Biochemist: What surface does this minibinder cover on its target, a bacterial polymerase beta nucleotidyltransferase domain-containing protein?
Target: MKDLISFFRRRRKIAAVYLFGSTATGRDHRGSDLDLAIVSKKRLSESERLALETELSSLLQRDVDLIVFGQATPLLQHQILKYGRLICENDPEERIRQEVQARTEYLDTRYLFREIPG
Starting binder: SAFERQAEERRNRKKMRKAARKALKEFLKGGSNEIVVTVELPFTTPSGEIVTVPITTTLKVKDRKAVRNNPPGARFILLHGLETKAKEVREALA

Predicted complex (target, then binder):
């Protein structure tokens, strides 16, 4: 955990990091991937996302599933906000901006399709 | 849907990571000058049918020491190759 936080604290383009999935809910077990969502000030290409993911996996000696929050679907963003834990925050204003945008997009999705459980 | 496609992609990436990790581990034990990774991935067609396709990537290694000294770099190349081919399959099935 300290290595993970230190890794991201040095990266100013990353406004925040959420831990989500089984590790965030305490259902973690051997062989589970570590699910991380990063709030990035700039869009990442697939190559950039993959480079970060592989670097993190080496640092942690554990597979990482890295999601770029602003590039995820509204439903996935909603799940991250609802069930995830904020573990690093370099830029609170940018994190909040993207959170508000995600919540707005999620609500718009629910309105248009009328099929949103919990 | 976009969410279901994203979920399938995440599951496929997990399979690709496991396959690459296994192949890299076996490469480091042996004396081969190639790392070959094959993984079977499910793809959902526009009609909703699931098609399982084998995806293969190969990394030719000039210097085994370079891989040993930089495992994350080798893993990146393997995963990039697998993801590229997976994208080609998805486009072909679209």
């Amino acid at each position: 955990m300290k290595d993970l936080i230190s890794f991201f604290r040095r990266r100013r383009k990353i406004a925040a990091v959420y831990l989500f999935g089984s590790t965030a809910t305490g259902r973690d077990h051997r062989g589970s991937d570590l699910d991380l969502a990063i709030v990035s000030k700039k869009r990442l290409s697939e190559s950039e996302r993959l480079a970060l993911e592989t670097e993190l996996s080496s640092l942690l000696q554990r597979d990482v599933d890295l999601i770029v929050f602003g590039q995820a679907t509204p439903l996935l963003q909603h799940q991250i906000l609802k069930y995830g834990r904020l573990i690093c925050e370099n830029d609170p204003e940018e994190r909040i901006r993207q959170e508000v945008q995600a919540r707005t997009e999620y609500l718009d999705t629910r309105y248009l399709f009328r099929e949103i459980p919990g | 849907s976009a969410f279901e496609r994203q979920a399938e992609e995440r599951r496929n990436r997990k399979k690709m990571r496991k396959a690459a990790r296994k192949a890299l581990k076996e490469f480091l034990k042996g004396g081969s000058n190639e790392i070959v990774v094959t993984v079977e991935l499910p793809f959902t067609t526009p009609s909703g049918e699931i098609v399982t396709v084998p995806i293969t990537t190969t990394l030719k290694v000039k210097d085994r020491k370079a891989v040993r000294n930089n495992p994350p770099g080798a893993r990146f190349i393997l995963l990039h190759g697998l993801e590229t081919k997976a994208k080609e399959v998805r486009e072909a099935l679209a």

Structural biologist: The binder's first helix runs from a greasy patch around target L75 and L76 across an acidic stretch formed by D33, D35, E53, D63 and D65. Its third helix lies against the target helix bearing L50, A51 and T54. All structures and binding changes here are computed, with nothing measured at the bench. Each variant is compared with the parent, the leading design at that point.

Biochemist: What does F76L do in the binder's third helix?

Structural biologist: It ranks worse. Phenylalanine rests against target L50 and A51. Leucine keeps those neighbors and adds T54, but probably covers the patch less fully than the ring.

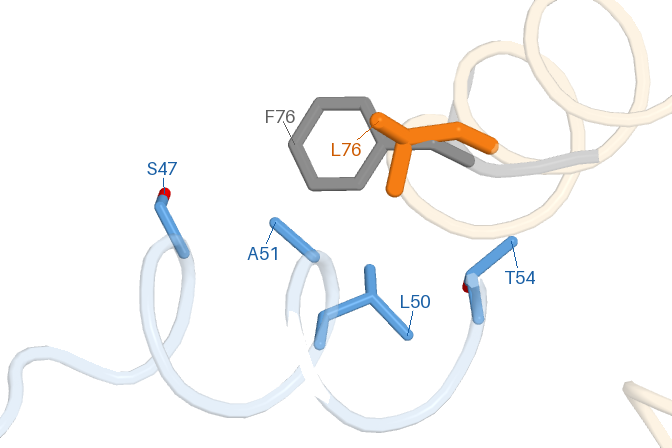
F76L beside target L50, A51 and T54, with the old side chain gray, the new one orange and target residues blue. In every panel, a dashed line is a polar contact in that particular model; only those that persist from model to model count as bonds in the text.

Biochemist: And R21E with L79F?

Structural biologist: This variant is a far poorer predicted binder, with no reliable placement on the target. Binder R21 forms a salt bridge to target D63, which glutamate would repel, while L79 touches target L50. Either swap could be responsible.

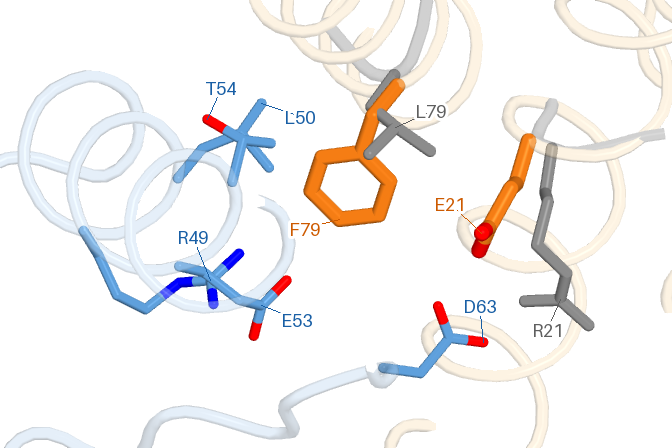
R21E and L79F overlaid on the parent's pose, near target D63 and L50.

Biochemist: What about L79H alone?

Structural biologist: It is predicted to diminish binding sharply, leaving the docking uncertain. A polar ring is presumably a poor substitute for leucine against target L50.

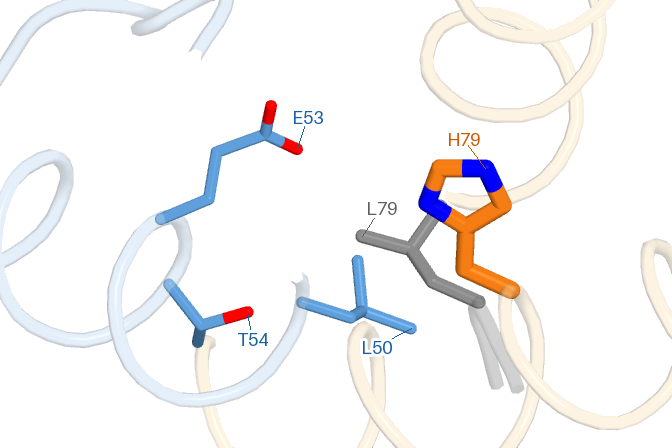
L79H near target L50, E53 and T54.

Biochemist: How do P72V and H80S fare?

Structural biologist: They rank better, giving a new parent. Binder residue 72 moves its contact from target S58 to T54, which binder R75 now also meets. Residue 80 grazes target S47 and L50 as histidine, and only L50 as serine. The helix may sit more snugly, though I can't separate the swaps' contributions.

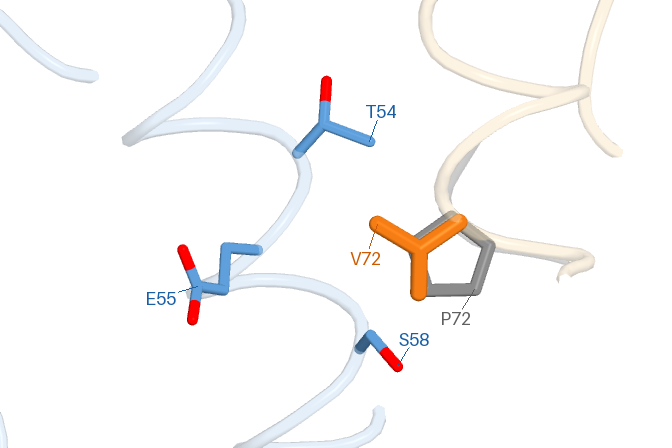
P72V with target T54, E55 and S58.

Biochemist: What happens with R21Y and F76W?

Structural biologist: They are predicted to destabilize the complex greatly, and no dependable pose emerges. Tyrosine gives up the charge pairing with target D63, and tryptophan may be too bulky against L50 and A51.

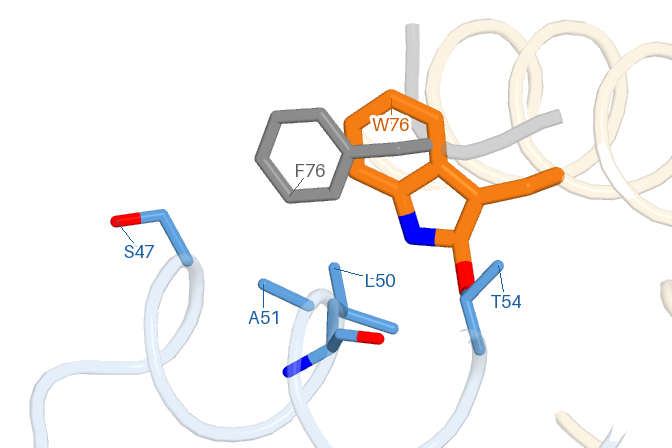
F76W near target S47, L50, A51 and T54.

Biochemist: And F76L on this parent?

Structural biologist: It's a poorer predicted binder. The pose shifts, and leucine meets target S57 instead of L50 and A51. Binder K14 gains a salt bridge to target D33, but F3 leaves target L75 and R10 leaves I67. The ring may help hold the whole binder in register.

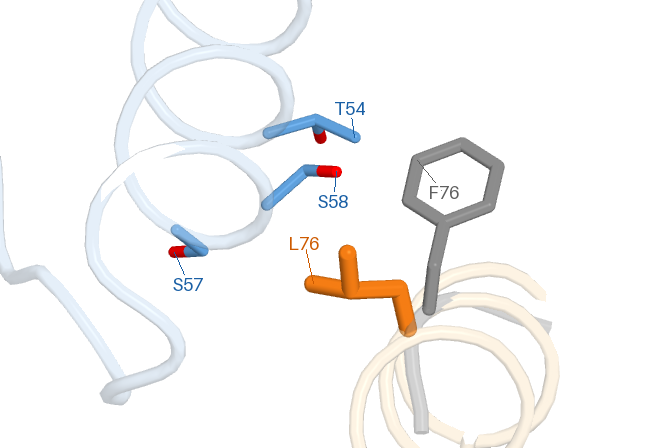
F76L near target T54, S57 and S58, with the old binder overlaid on the new pose.

Biochemist: What about R10L, in the first helix?

Structural biologist: It ranks far worse and has no trustworthy pose. Arginine lies against target F20 and I67 while forming salt bridges with D35 and D65. Leucine offers only grease, so the lost charge and reach probably matter.

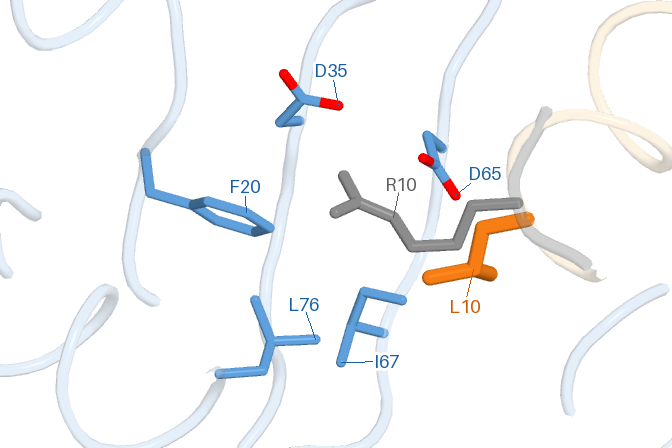
R10L overlaid on the parent's pose, near target F20, D35, D65 and I67.

Biochemist: R17N together with F76I?

Structural biologist: Predicted binding is greatly diminished, and the binder's position is unresolved. Binder R17 bridges target D33 and E53, a job for which asparagine is short and uncharged. Isoleucine also removes the ring beside target L50, so the cause is ambiguous.

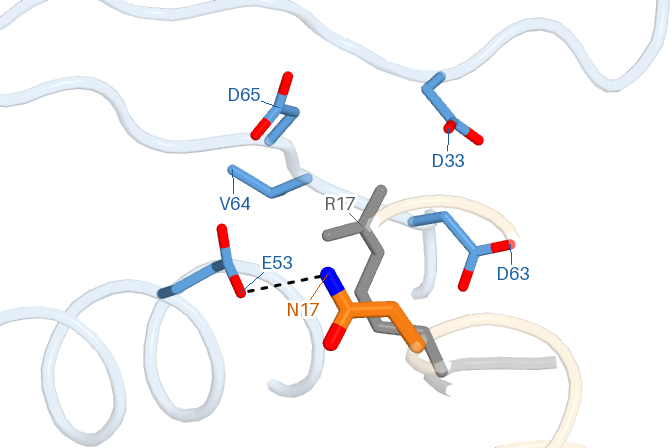
R17N among target D33, E53, D63 and D65.

Biochemist: How about F3I with F76W?

Structural biologist: That gives a much poorer predicted binder, without a convincing docking. Binder F3 lies on the target's L75–L76 patch and F76 on L50 and A51, so hydrophobic contacts in both helices are reshaped at once.

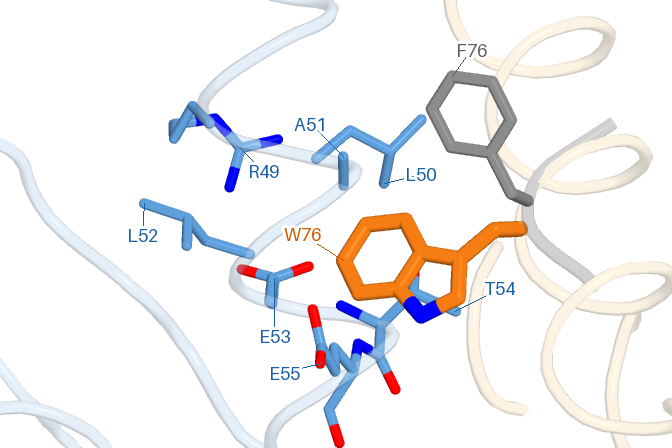
F76W overlaid on the parent's pose, near target L50, A51 and T54.

Biochemist: And Q6E with R17Q?

Structural biologist: The pair ranks far worse, with no credible placement. Binder Q6 hydrogen-bonds to target T73, which glutamate could also do. Glutamine at 17, however, cannot keep the salt bridges to target D33 and E53.

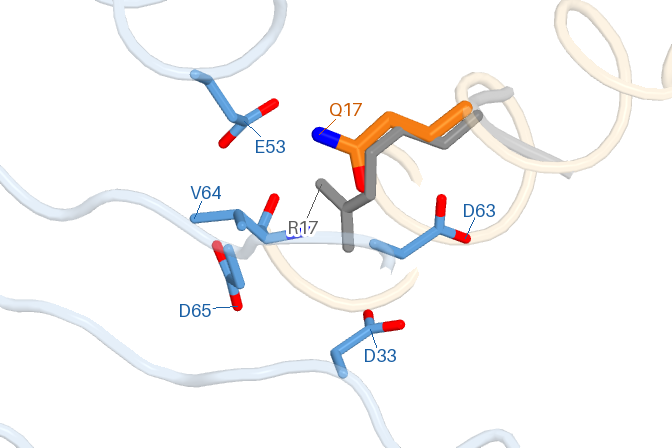
R17Q overlaid on the parent's pose, near target D33, E53 and D65.

Biochemist: What do R17N and R21A do?

Structural biologist: They are predicted to destabilize the complex severely, leaving its arrangement uncertain. Together they remove the positive charges facing target D33, E53 and D63, which likely help orient the helix.

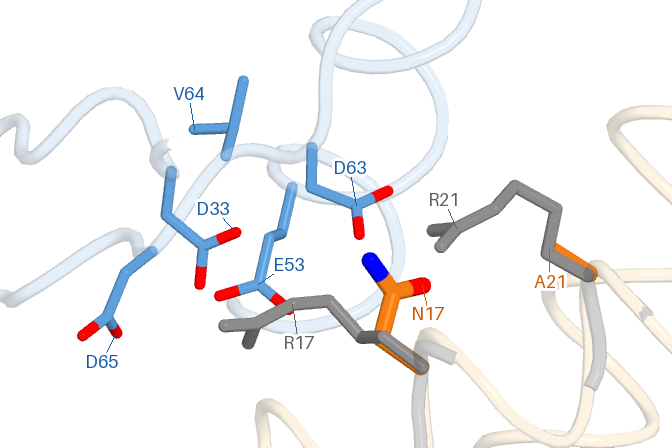
R17N and R21A overlaid on the parent's pose, near target D33, E53 and D63.

Biochemist: And Q6E by itself?

Structural biologist: It is predicted to boost binding and becomes the parent. Glutamate keeps the hydrogen bonds to target T73, including its backbone, and adds contact with L76. A carboxylate may be the better acceptor here. This also points to R17Q as the trouble in the earlier pair.

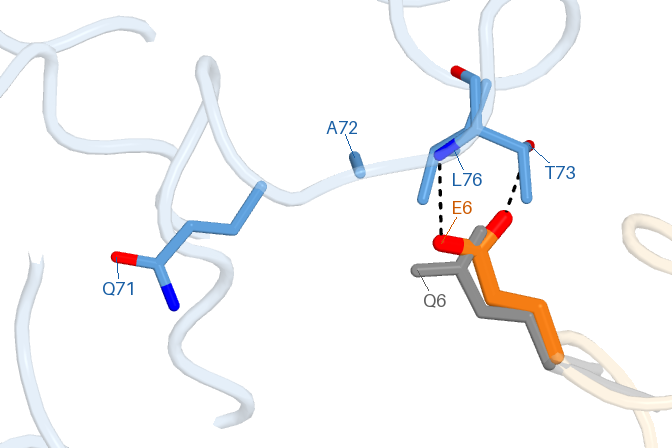
Q6E beside target A72, T73 and L76.

Biochemist: What about F76N and E83Y?

Structural biologist: The variant ranks much worse. Polar asparagine leaves target L50 and A51 for T54. Tyrosine trades the salt bridge to target R49 and contact with L50 for a touch on E46. Binder V72 and R75 both lose T54, although R75 hydrogen-bonds to S57. The helix appears to lose its hydrophobic footing.

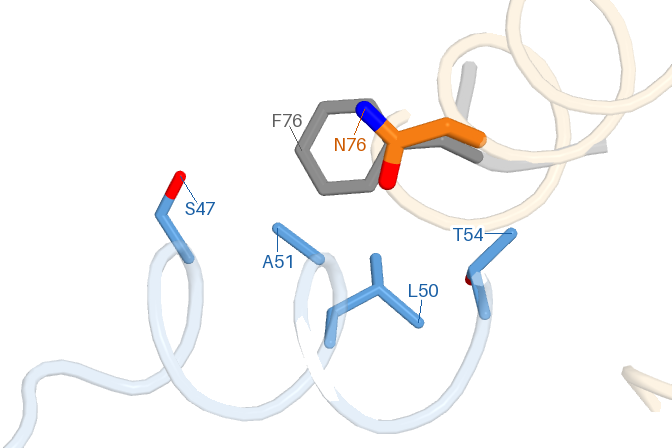
F76N near target L50, A51 and T54.

Biochemist: F76L with E83A?

Structural biologist: It ranks about level, so the parent stays. Leucine touches target L50, A51 and T54, while binder V72 loses T54. Alanine makes no lasting contact, so the salt bridge to target R49 seems dispensable in this combination.

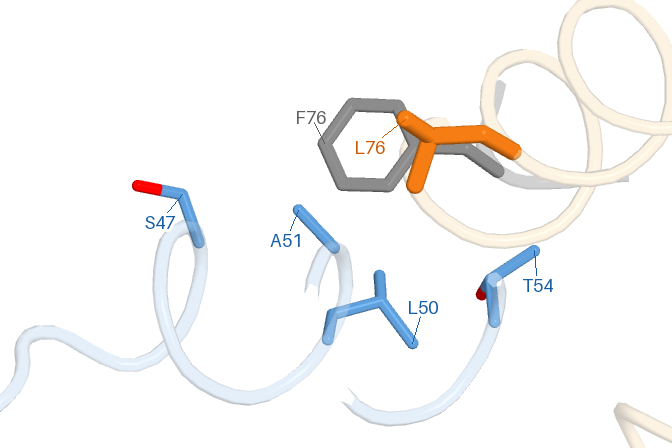
F76L with target S47, L50, A51 and T54.

Biochemist: And F76L without E83A?

Structural biologist: It is predicted to diminish binding. Leucine still meets target L50 and A51, so the contacts don't explain the drop. By comparison, E83A seems to offset it, perhaps by removing an acid from an already acidic neighborhood.

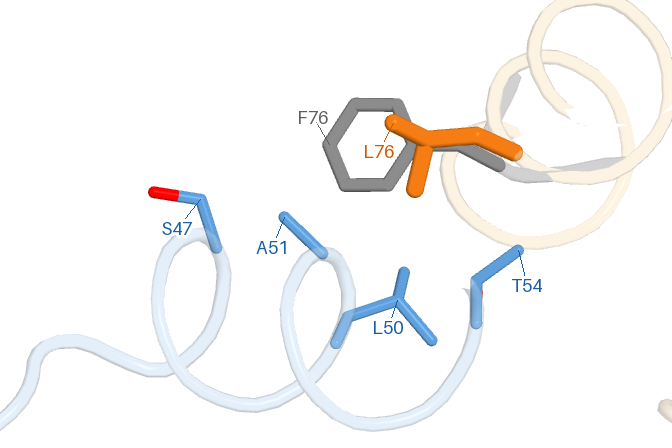
F76L near target L50 and A51.

Biochemist: How do F3V and V72R turn out?

Structural biologist: They make a far poorer predicted binder. Valine at 3 keeps target L75 but loses L76. Arginine at 72 extends beyond target T54 to E55 and S58. That wider reach may not repay the lost hydrophobic cover, or may itself be unfavorable.

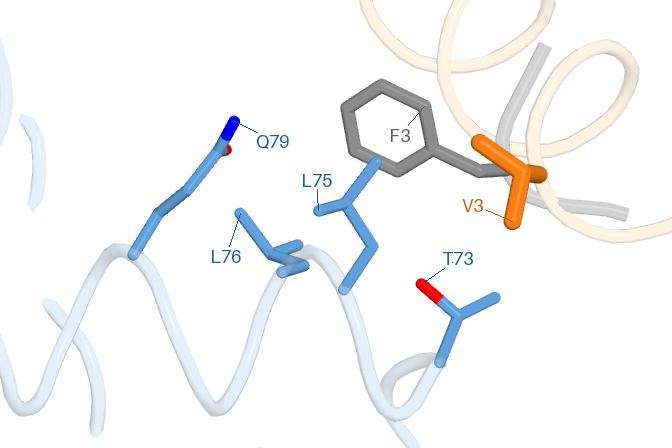
F3V near target L75, L76 and Q79.

Biochemist: R75Y with L79T?

Structural biologist: That ranks far worse, and the pose is unreliable. Binder R75 leans on target T54 and L79 on L50. Threonine is shorter and more polar than leucine, so it may echo L79H, but tyrosine could contribute too.

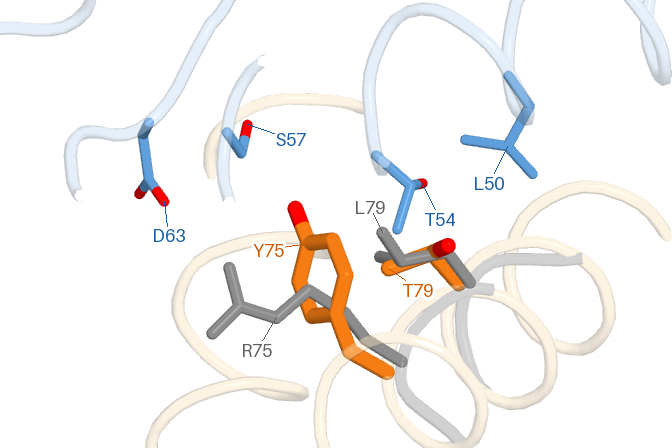
R75Y and L79T overlaid on the parent's pose, near target L50 and T54.

Biochemist: What about A7M and A23K?

Structural biologist: They are predicted to stabilize the complex, and both carry forward. Neither alanine has a lasting target contact. Methionine reaches target L76 and binder E6 gains A72, while K23 stays clear of the target. Extra cover on the greasy patch is a plausible explanation, though neither swap appears alone.

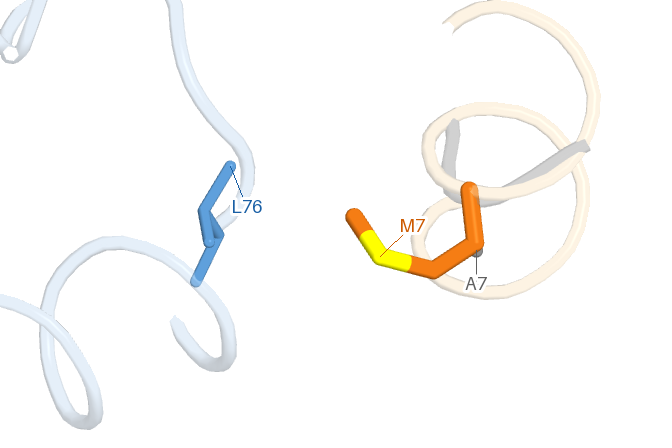
A7M beside target L76.

Biochemist: And E6D with E83T?

Structural biologist: They are predicted to diminish binding greatly. The shorter aspartate keeps the hydrogen bonds to target T73 but loses A72 and L76. Threonine touches target E46 while giving up R49 and L50. Since E83A is tolerated alongside F76L, I suspect E6D, without being able to isolate it.

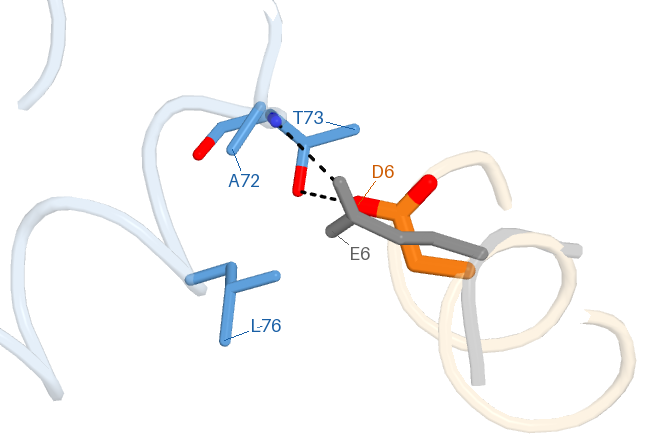
E6D near target A72, T73 and L76.

Biochemist: Which design comes out best overall?

Structural biologist: The one carrying Q6E, A7M, A23K, P72V and H80S. It ranks far better than the start, with a confidently predicted interface.
Final binder: SAFEREMEERRNRKKMRKAARKKLKEFLKGGSNEIVVTVELPFTTPSGEIVTVPITTTLKVKDRKAVRNNPVGARFILLSGLETKAKEVREALA

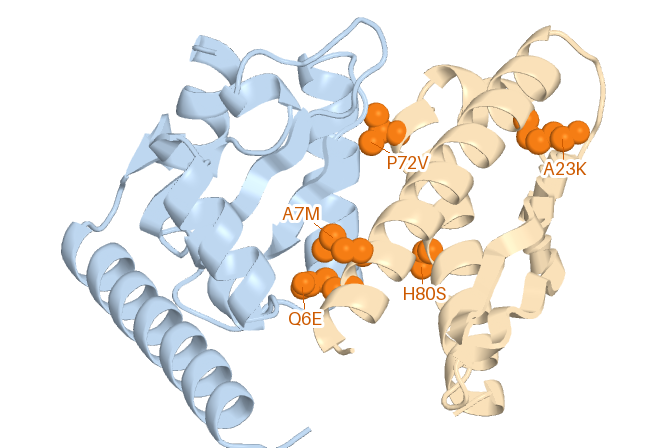
The final complex, with the target pale blue, the binder pale orange and side chains that differ from the start as orange spheres.

Biochemist: So what does this target want from a binder?

Structural biologist: The predictions favor hydrophobic contacts on either side of a positively charged center. Binder F3 and M7 cover the target's L75–L76 patch, with E6 hydrogen-bonding to T73 and long enough to reach L76. Binder R10, R17 and R21 supply long, positive side chains for the target's acids. In the third helix, phenylalanine at 76 and leucine at 79 suit target L50, with V72 and R75 against T54.

The clearest predicted losses to avoid are leucine at 10, histidine at 79 and leucine alone at 76. Removing the charge at 17 also looks costly. The cases against replacing R21, shrinking F3 or E6, and putting tryptophan at 76 are less certain, because they rest on paired swaps.